# Reading the interface of a helical minibinder for primosomal replication protein N

The starting design is a 91-residue minibinder that lays its second helix across strands and loops of its target, primosomal replication protein N, while its first and third helices each reach a loop.

Target sequence: MNRVELTGDLTERLALRYTPAGVPVTECRIRHESEQVEAGMPRRVECEIPAIGLGDAAKWLQAATTGSAVRVTGFLAAKSRNSKQLVLHIEQLEFLEGN

Starting design: SRAVRRALLRIKDAYVSIIRRLIAAARTLAEAEEVKEEYGFFGTFLAHDLSRAAHQVDPRADTRALIREIEREGLGEIYRLLEARFRELSQ

A model of the two together, with the target as the first chain:
Amino acid sequence: MNRVELTGDLTERLALRYTPAGVPVTECRIRHESEQVEAGMPRRVECEIPAIGLGDAAKWLQAATTGSAVRVTGFLAAKSRNSKQLVLHIEQLEFLEGN
Amino acid sequence: SRAVRRALLRIKDAYVSIIRRLIAAARTLAEAEEVKEEYGFFGTFLAHDLSRAAHQVDPRADTRALIREIEREGLGEIYRLLEARFRELSQ
Repeated sequence: MNRVELTGDLTERLALRYTPAGVPVTECRIRHESEQVEAGMPRRVECEIPAIGLGDAAKWLQAATTGSAVRVTGFLAAKSRNSKQLVLHIEQLEFLEGN
Repeated sequence: SRAVRRALLRIKDAYVSIIRRLIAAARTLAEAEEVKEEYGFFGTFLAHDLSRAAHQVDPRADTRALIREIEREGLGEIYRLLEARFRELSQ
């Protein structure tokens, strides 16, 4: 099982690119803030993760406004071959209404 | 299946062809490094592109071994192209 659900703000979105086979690719970043309970103690979490949409997800990301609040689901994979850096591959994207 | 193999080879060749063009245009080690980084990113999608093509041609065939073979072949060819260009530019 490799499934991640995350809420955050879309802080950066790169221009649409294509794989050599013509599949659209959008790279972006998601800034996340929350308060979690870890080992019985509150912990503030602030992070920004790289994410990528392929195919339809790439197009959904291109339609988004930078700064949009989103809920994403997907899976983690290596950023490139033999890299230890991770990227979130977005499979589903939902735009959230702001507070 | 010959039709599946043909479709996969076309995609592998598209990956290699783009790298050949980018390498030929790179005139400095810095430019060649940019080509290497760009392909390192897109190289992670080769198996996925091959899987999509195989499924489109014959959705019932088990093509996993063929995809791995052609992926390895394509990535190996690209590595050799980059290595040769780095050698040329280091002279």

On binder helix 2, F41, F42 and F45 cover a target surface that includes T19, V25, I52 and L54. Binder E38 forms a salt bridge with target R17, and binder D49 a hydrogen bond with target T19. Helix 1 rests on the target's P20 and A21, and helix 3 meets its R81.

Every structure here is computed, and every verdict on binding is a prediction drawn from a modelled interface, not a measurement.

## Trial 1: F41T

Q: How does predicted affinity change with F41T?

A: It falls. Binder F41, on helix 2, spreads across target R17, V25, E27 and I52. With threonine, the binder cannot be placed reliably, perhaps because a short, polar side chain cannot cover that patch. F41 stays.

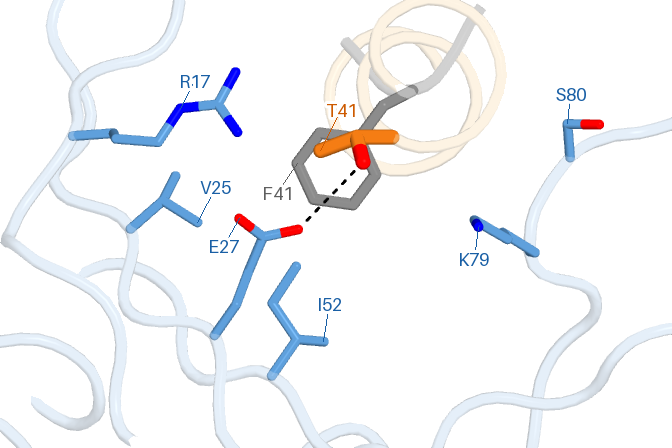
F41T, with the old side chain in gray, the new one in orange, and target residues including R17, V25, E27 and I52 in blue. Here and below, any dashes link polar atoms that lie close in one sampled model; the text follows the consensus of the predictions, so the two can differ.

## Trial 2: I11L

Q: Is I11L predicted to bind better than the starting design, worse, or the same?

A: Worse. Binder I11, on helix 1, rests against target A21, and the leucine variant has no dependable pose. The two side chains match in size, so the position of the branch may matter. I11 stays.

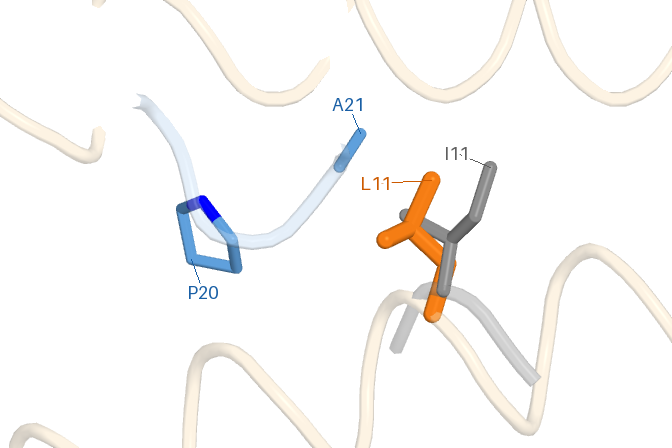
I11L beside target P20 and A21.

## Trial 3: Y15F

Q: Should we expect Y15F to make a weaker or stronger partner?

A: Weaker, it appears. Binder Y15, on helix 1, lies against target P20. Removing its hydroxyl leaves the binder's placement uncertain, though no hydrogen bond to the target explains why. Y15 stays.

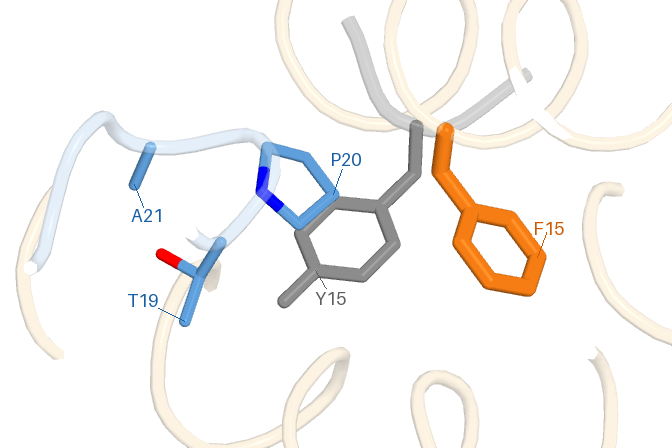
Y15F beside target T19, P20 and A21.

## Trial 4: I18H

Q: True or false: I18H changes predicted binding very little.

A: False; predicted binding improves greatly. Both side chains touch target P20 from helix 1, but a flat ring may fit proline better. Binder A14 also reaches that proline, and binder G40 gains a backbone-to-backbone hydrogen bond with target R81, while binder L75 loses contact with that arginine. I18H is carried forward.

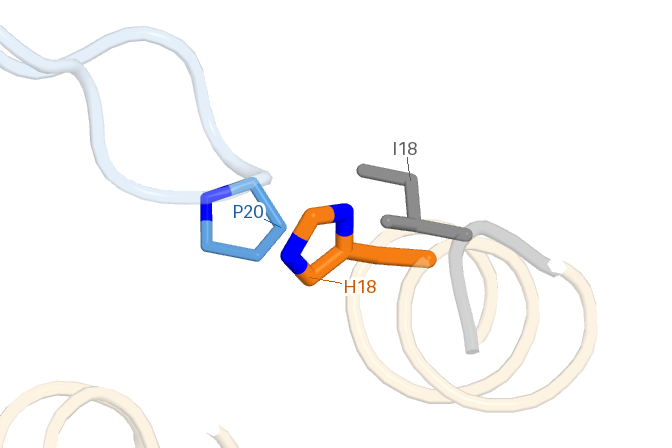
I18H beside target P20.

## Trial 5: H18Y

Q: What does H18Y do to predicted affinity?

A: It holds about steady. Tyrosine also lies on target P20, and binder L75 regains target R81. This fits the idea that either ring suits the proline. The best design so far keeps H18.

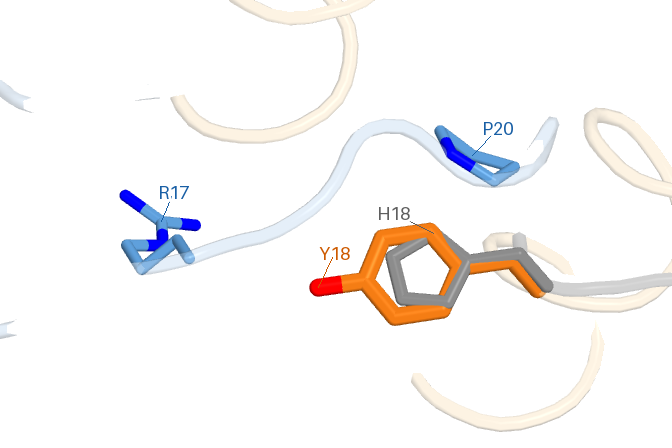
H18Y with target R17 and P20.

## Trial 6: F45V

Q: Is F45V better, worse or the same in predicted binding as the best design so far?

A: Far worse. Binder F45, on helix 2, spans target T19, I52, L54 and H89, of which valine reaches only L54. Binder F42 also loses target R17 and Y18. Valine seems too small to bridge this partly hydrophobic surface, and F45 stays.

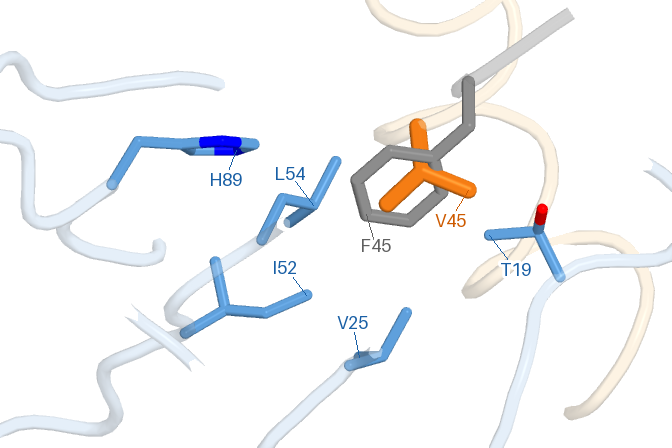
F45V among target T19, V25, I52, L54 and H89.

## Trial 7: G43D

Q: Is the G43D variant modelled as a weaker or stronger partner?

A: Much weaker, it appears. Binder G43, on helix 2, only grazes target R81. Aspartate presses against that arginine without forming a salt bridge, and binder T44 loses its contact there. Crowding may outweigh the attraction of opposite charges. G43 stays.

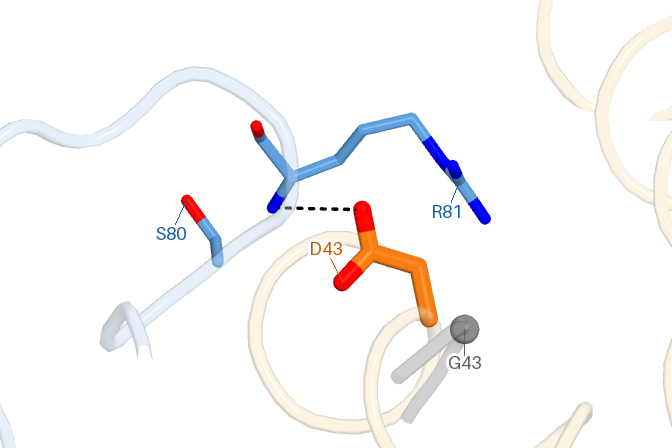
G43D beside target S80 and R81.

## Trial 8: D49N

Q: True or false: D49N leaves predicted binding nearly unchanged.

A: False; predicted binding deteriorates sharply. On helix 2, asparagine keeps aspartate's hydrogen bond to target T19 and its contact with target A21. The contacts do not explain the drop, although a charged carboxylate may accept that bond more strongly than a neutral amide. D49 stays.

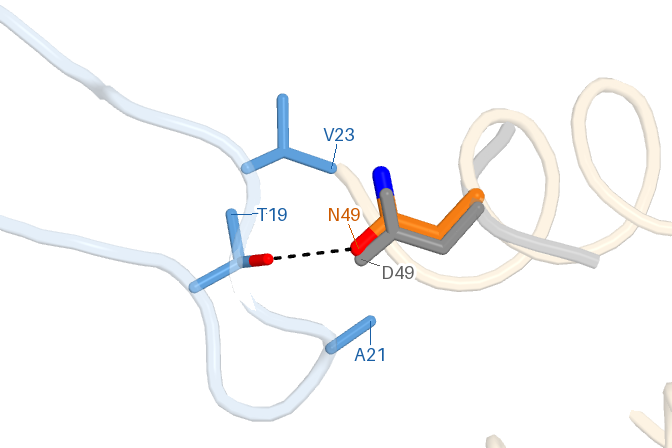
D49N with target T19, A21 and V23.

## Trial 9: F41L and D49P

Q: How does predicted affinity respond to F41L with D49P?

A: It falls steeply. Binder F41 covers target R17, V25 and E27, and binder D49 bonds to target T19, but the variant yields no trustworthy pose. Leucine lacks the broad ring, while proline removes the carboxylate and can distort a helix. Either could be responsible, and neither is kept.

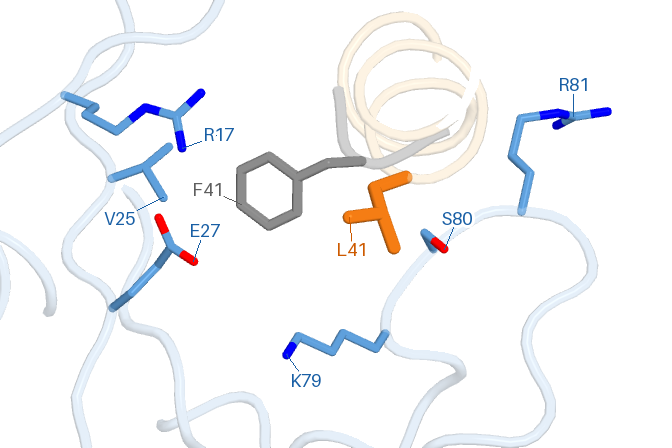
F41L, with the variant laid onto the earlier design's pose, near target R17, V25 and E27.

## Trial 10: Y79D

Q: Is Y79D expected to bind better, worse or the same?

A: Better. Binder Y79, on helix 3, has no lasting contact with the target, whereas aspartate forms a salt bridge with target R81. Binder Y39 gains a hydrogen bond to that arginine, and binder L75 settles against it. The negative charge seems well placed here, and Y79D is carried forward with I18H.

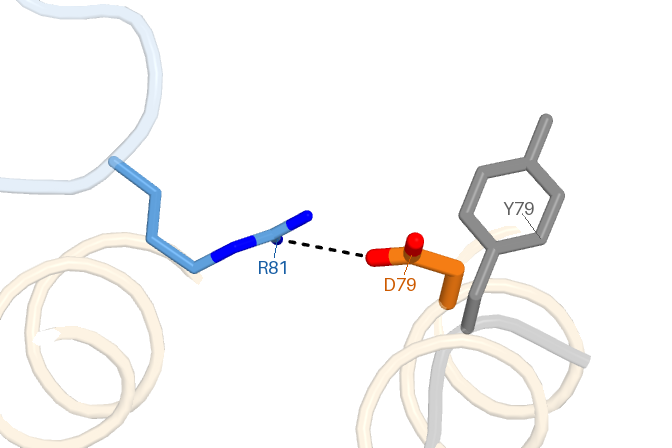
Y79D beside target R81.

## Trial 11: G40H and G43Q

Q: Do G40H and G43Q together make a weaker or stronger predicted partner?

A: A much weaker one. Binder G40's backbone hydrogen bond with target R81 disappears, and histidine merely brushes target K79 and S80. Glutamine leans on the arginine, which binder T44 no longer touches. These helix 2 glycines may leave room for the target loop to approach, and both stay.

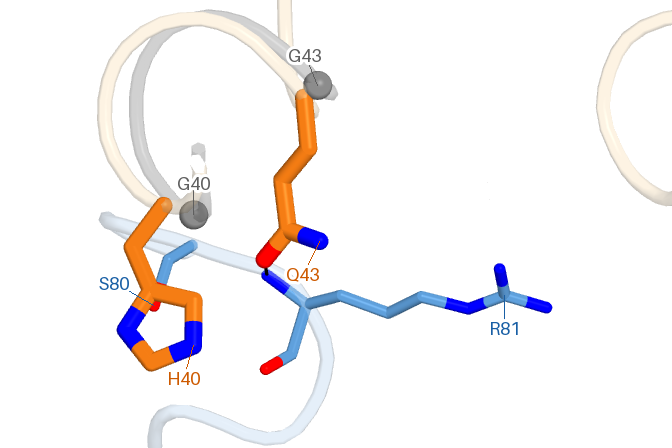
G40H and G43Q beside target S80 and R81.

## Trial 12: Y15F and E38D

Q: True or false: Y15F with E38D makes little difference to predicted binding.

A: False; predicted binding deteriorates greatly. Phenylalanine still meets target P20, and aspartate still pairs with target R17, yet binder I11, A14 and H18 all lose contact with the target's P20–A21 loop. The shorter acid might shift the binder, but its share cannot be separated from that of Y15F. Neither mutation is kept.

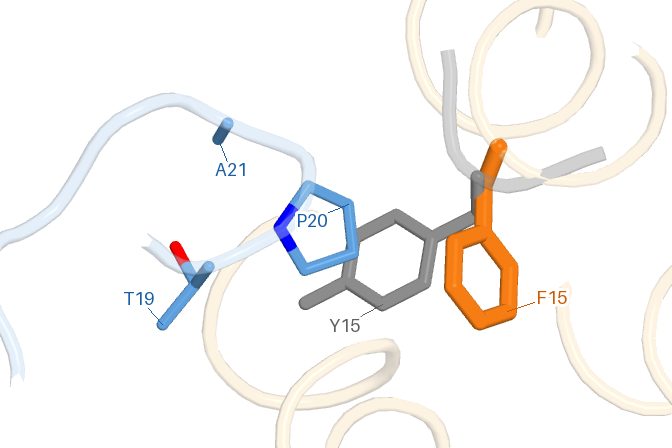
Y15F with target T19, P20 and A21.

## Trial 13: T44E and F45V

Q: What happens to predicted affinity with T44E and F45V?

A: It drops sharply. Binder T44, on helix 2, touches target S80 and R81, while glutamate touches target A78 and S80. Valine again keeps only target L54, and binder G40 loses its backbone bond to target R81. F45V is already very costly alone, so this says little about glutamate. Both are set aside.

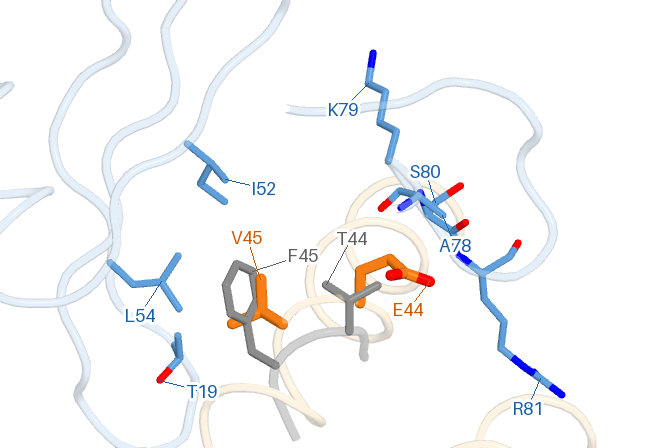
T44E and F45V near target I52, L54, A78, S80 and R81.

## Trial 14: T44Y

Q: Against the best design so far, is predicted binding better, worse or the same with T44Y?

A: Far worse. Tyrosine trades threonine's contacts with target S80 and R81 for target A77 and H89. The ring may be too bulky to sit where threonine does against the loop. T44 stays.

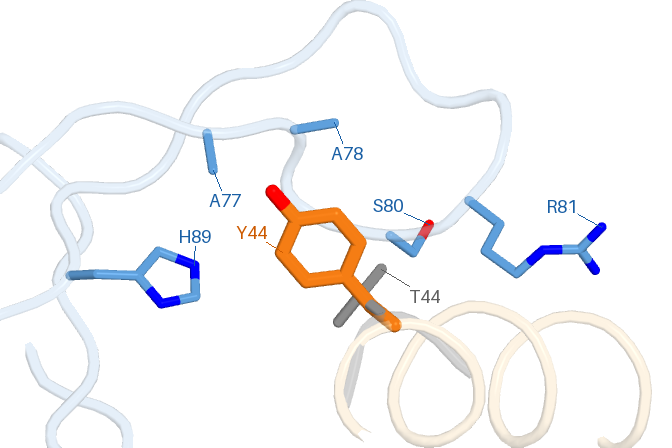
T44Y among target A77, A78, S80, R81 and H89.

## Trial 15: Y15F and Y39W

Q: Is a variant with Y15F and Y39W expected to be a weaker or stronger partner?

A: Weaker, it appears. Phenylalanine remains on target P20. Binder Y39, on helix 2, both lies against target R81 and hydrogen-bonds to it, whereas tryptophan hardly reaches it. That loss may contribute, but Y15F is also unfavorable alone in the starting design. Both tyrosines stay.

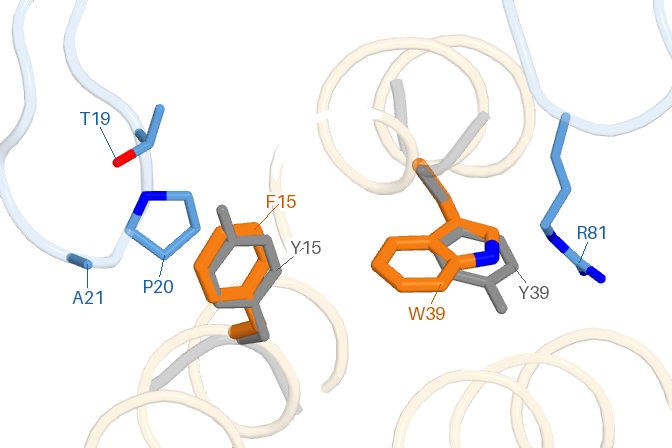
Y15F and Y39W with target T19, P20, A21 and R81.

## Trial 16: I11V and I19F

Q: True or false: I11V with I19F changes predicted binding very little.

A: False; predicted binding improves. On helix 1, valine only skims target A21, where isoleucine makes fuller contact. Phenylalanine brushes target P20, whereas binder I19 has no regular partner. On helix 2, the backbones of G40 and F41 gain hydrogen bonds to target S80, so the benefit may come from a shift in seating. Neither mutation can be credited alone, and both are carried forward.

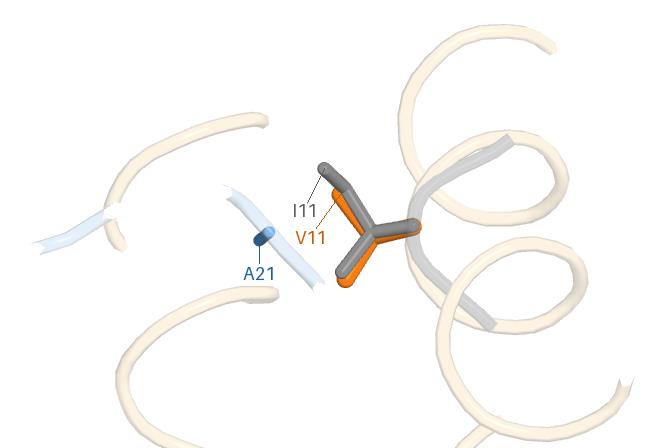
I11V beside target A21.

## Trial 17: F42T

Q: How does F42T affect predicted affinity?

A: It falls. Binder F42, on helix 2, lies along target R17, Y18, T19 and P20, and threonine keeps only the proline. Binder F45 also exchanges target H89 for V25. A broad ring probably covers this stretch better, and F42 stays.

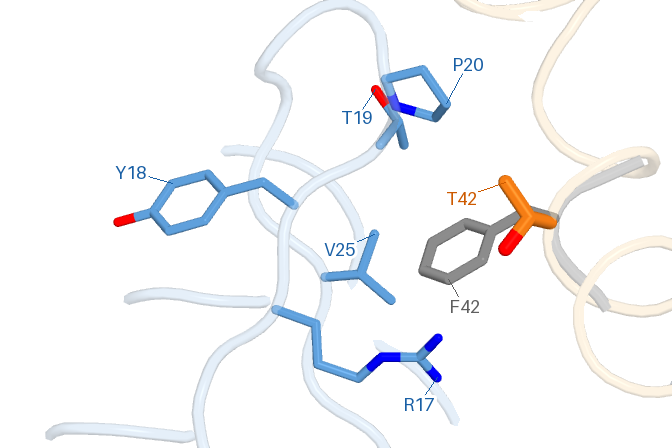
F42T with target R17, Y18, T19, P20 and V25.

## Trial 18: L75D

Q: Is the L75D variant predicted to bind better, worse or the same?

A: About the same. On helix 3, leucine's contact with target R81 becomes a salt bridge. Binder E71 and the backbone of binder G43 also bond to that arginine, but binder D79 loses its bridge and binder Y39 its packing there. The gains and losses seem to cancel, and L75 stays.

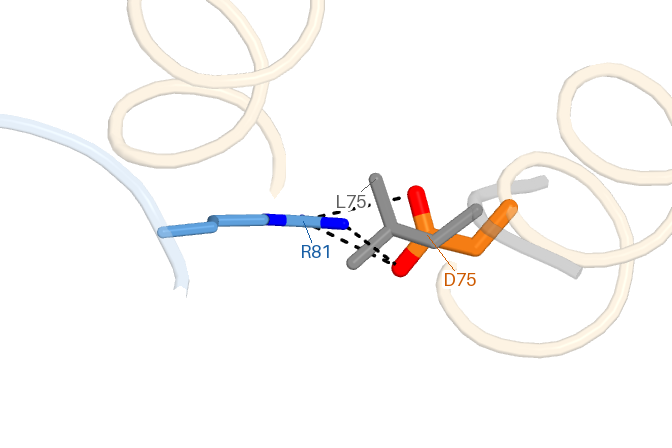
L75D beside target R81.

## Trial 19: H18Y and F45I

Q: Do H18Y and F45I give a weaker or stronger predicted partner?

A: Much weaker, it appears. Tyrosine preserves the contact with target P20, but isoleucine keeps only target L54, giving up T19, I52 and H89. Binder F41 also loses its backbone bond to target S80. Since H18Y alone changes little in an earlier design, F45I is the likelier cause. Neither is kept.

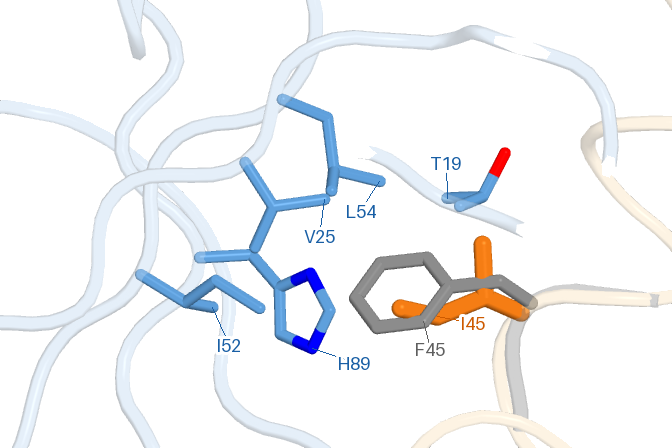
F45I among target T19, V25, I52, L54 and H89.

## The design with I11V, I18H, I19F and Y79D

The best design overall carries these four mutations. Its interface is modelled with confidence, and it is predicted to bind far better than the start.

Final design: SRAVRRALLRVKDAYVSHFRRLIAAARTLAEAEEVKEEYGFFGTFLAHDLSRAAHQVDPRADTRALIREIEREGLGEIDRLLEARFRELSQ

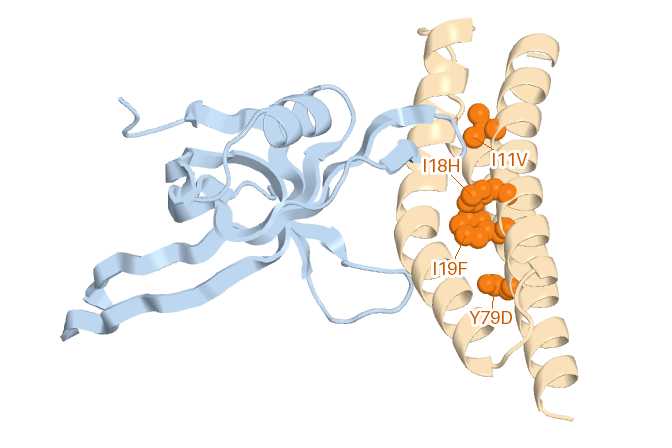
The whole final complex, with the target in pale blue, the binder in pale orange, and the side chains that differ from the start as orange spheres.

## What does this target want from a binder?

The predictions favor broad aromatic side chains at binder positions 41, 42 and 45, laid across the target's strands, with F45 the most costly to shrink. Beside them, they prefer aspartate to asparagine at binder position 49, facing target T19. Against target P20, they favor tyrosine at binder position 15 and a ring, histidine or tyrosine, at 18. Binder V11 and F19 are supported only as a pair.

At the target's S80–R81 loop, the predictions favor small residues close in, namely binder G40, G43 and T44, with binder Y39 and an acid at position 79 engaging the arginine. A further acid at binder position 75 adds no clear benefit. They disfavor crowding this loop, even with a complementary charge, and replacing the central phenylalanines with smaller side chains.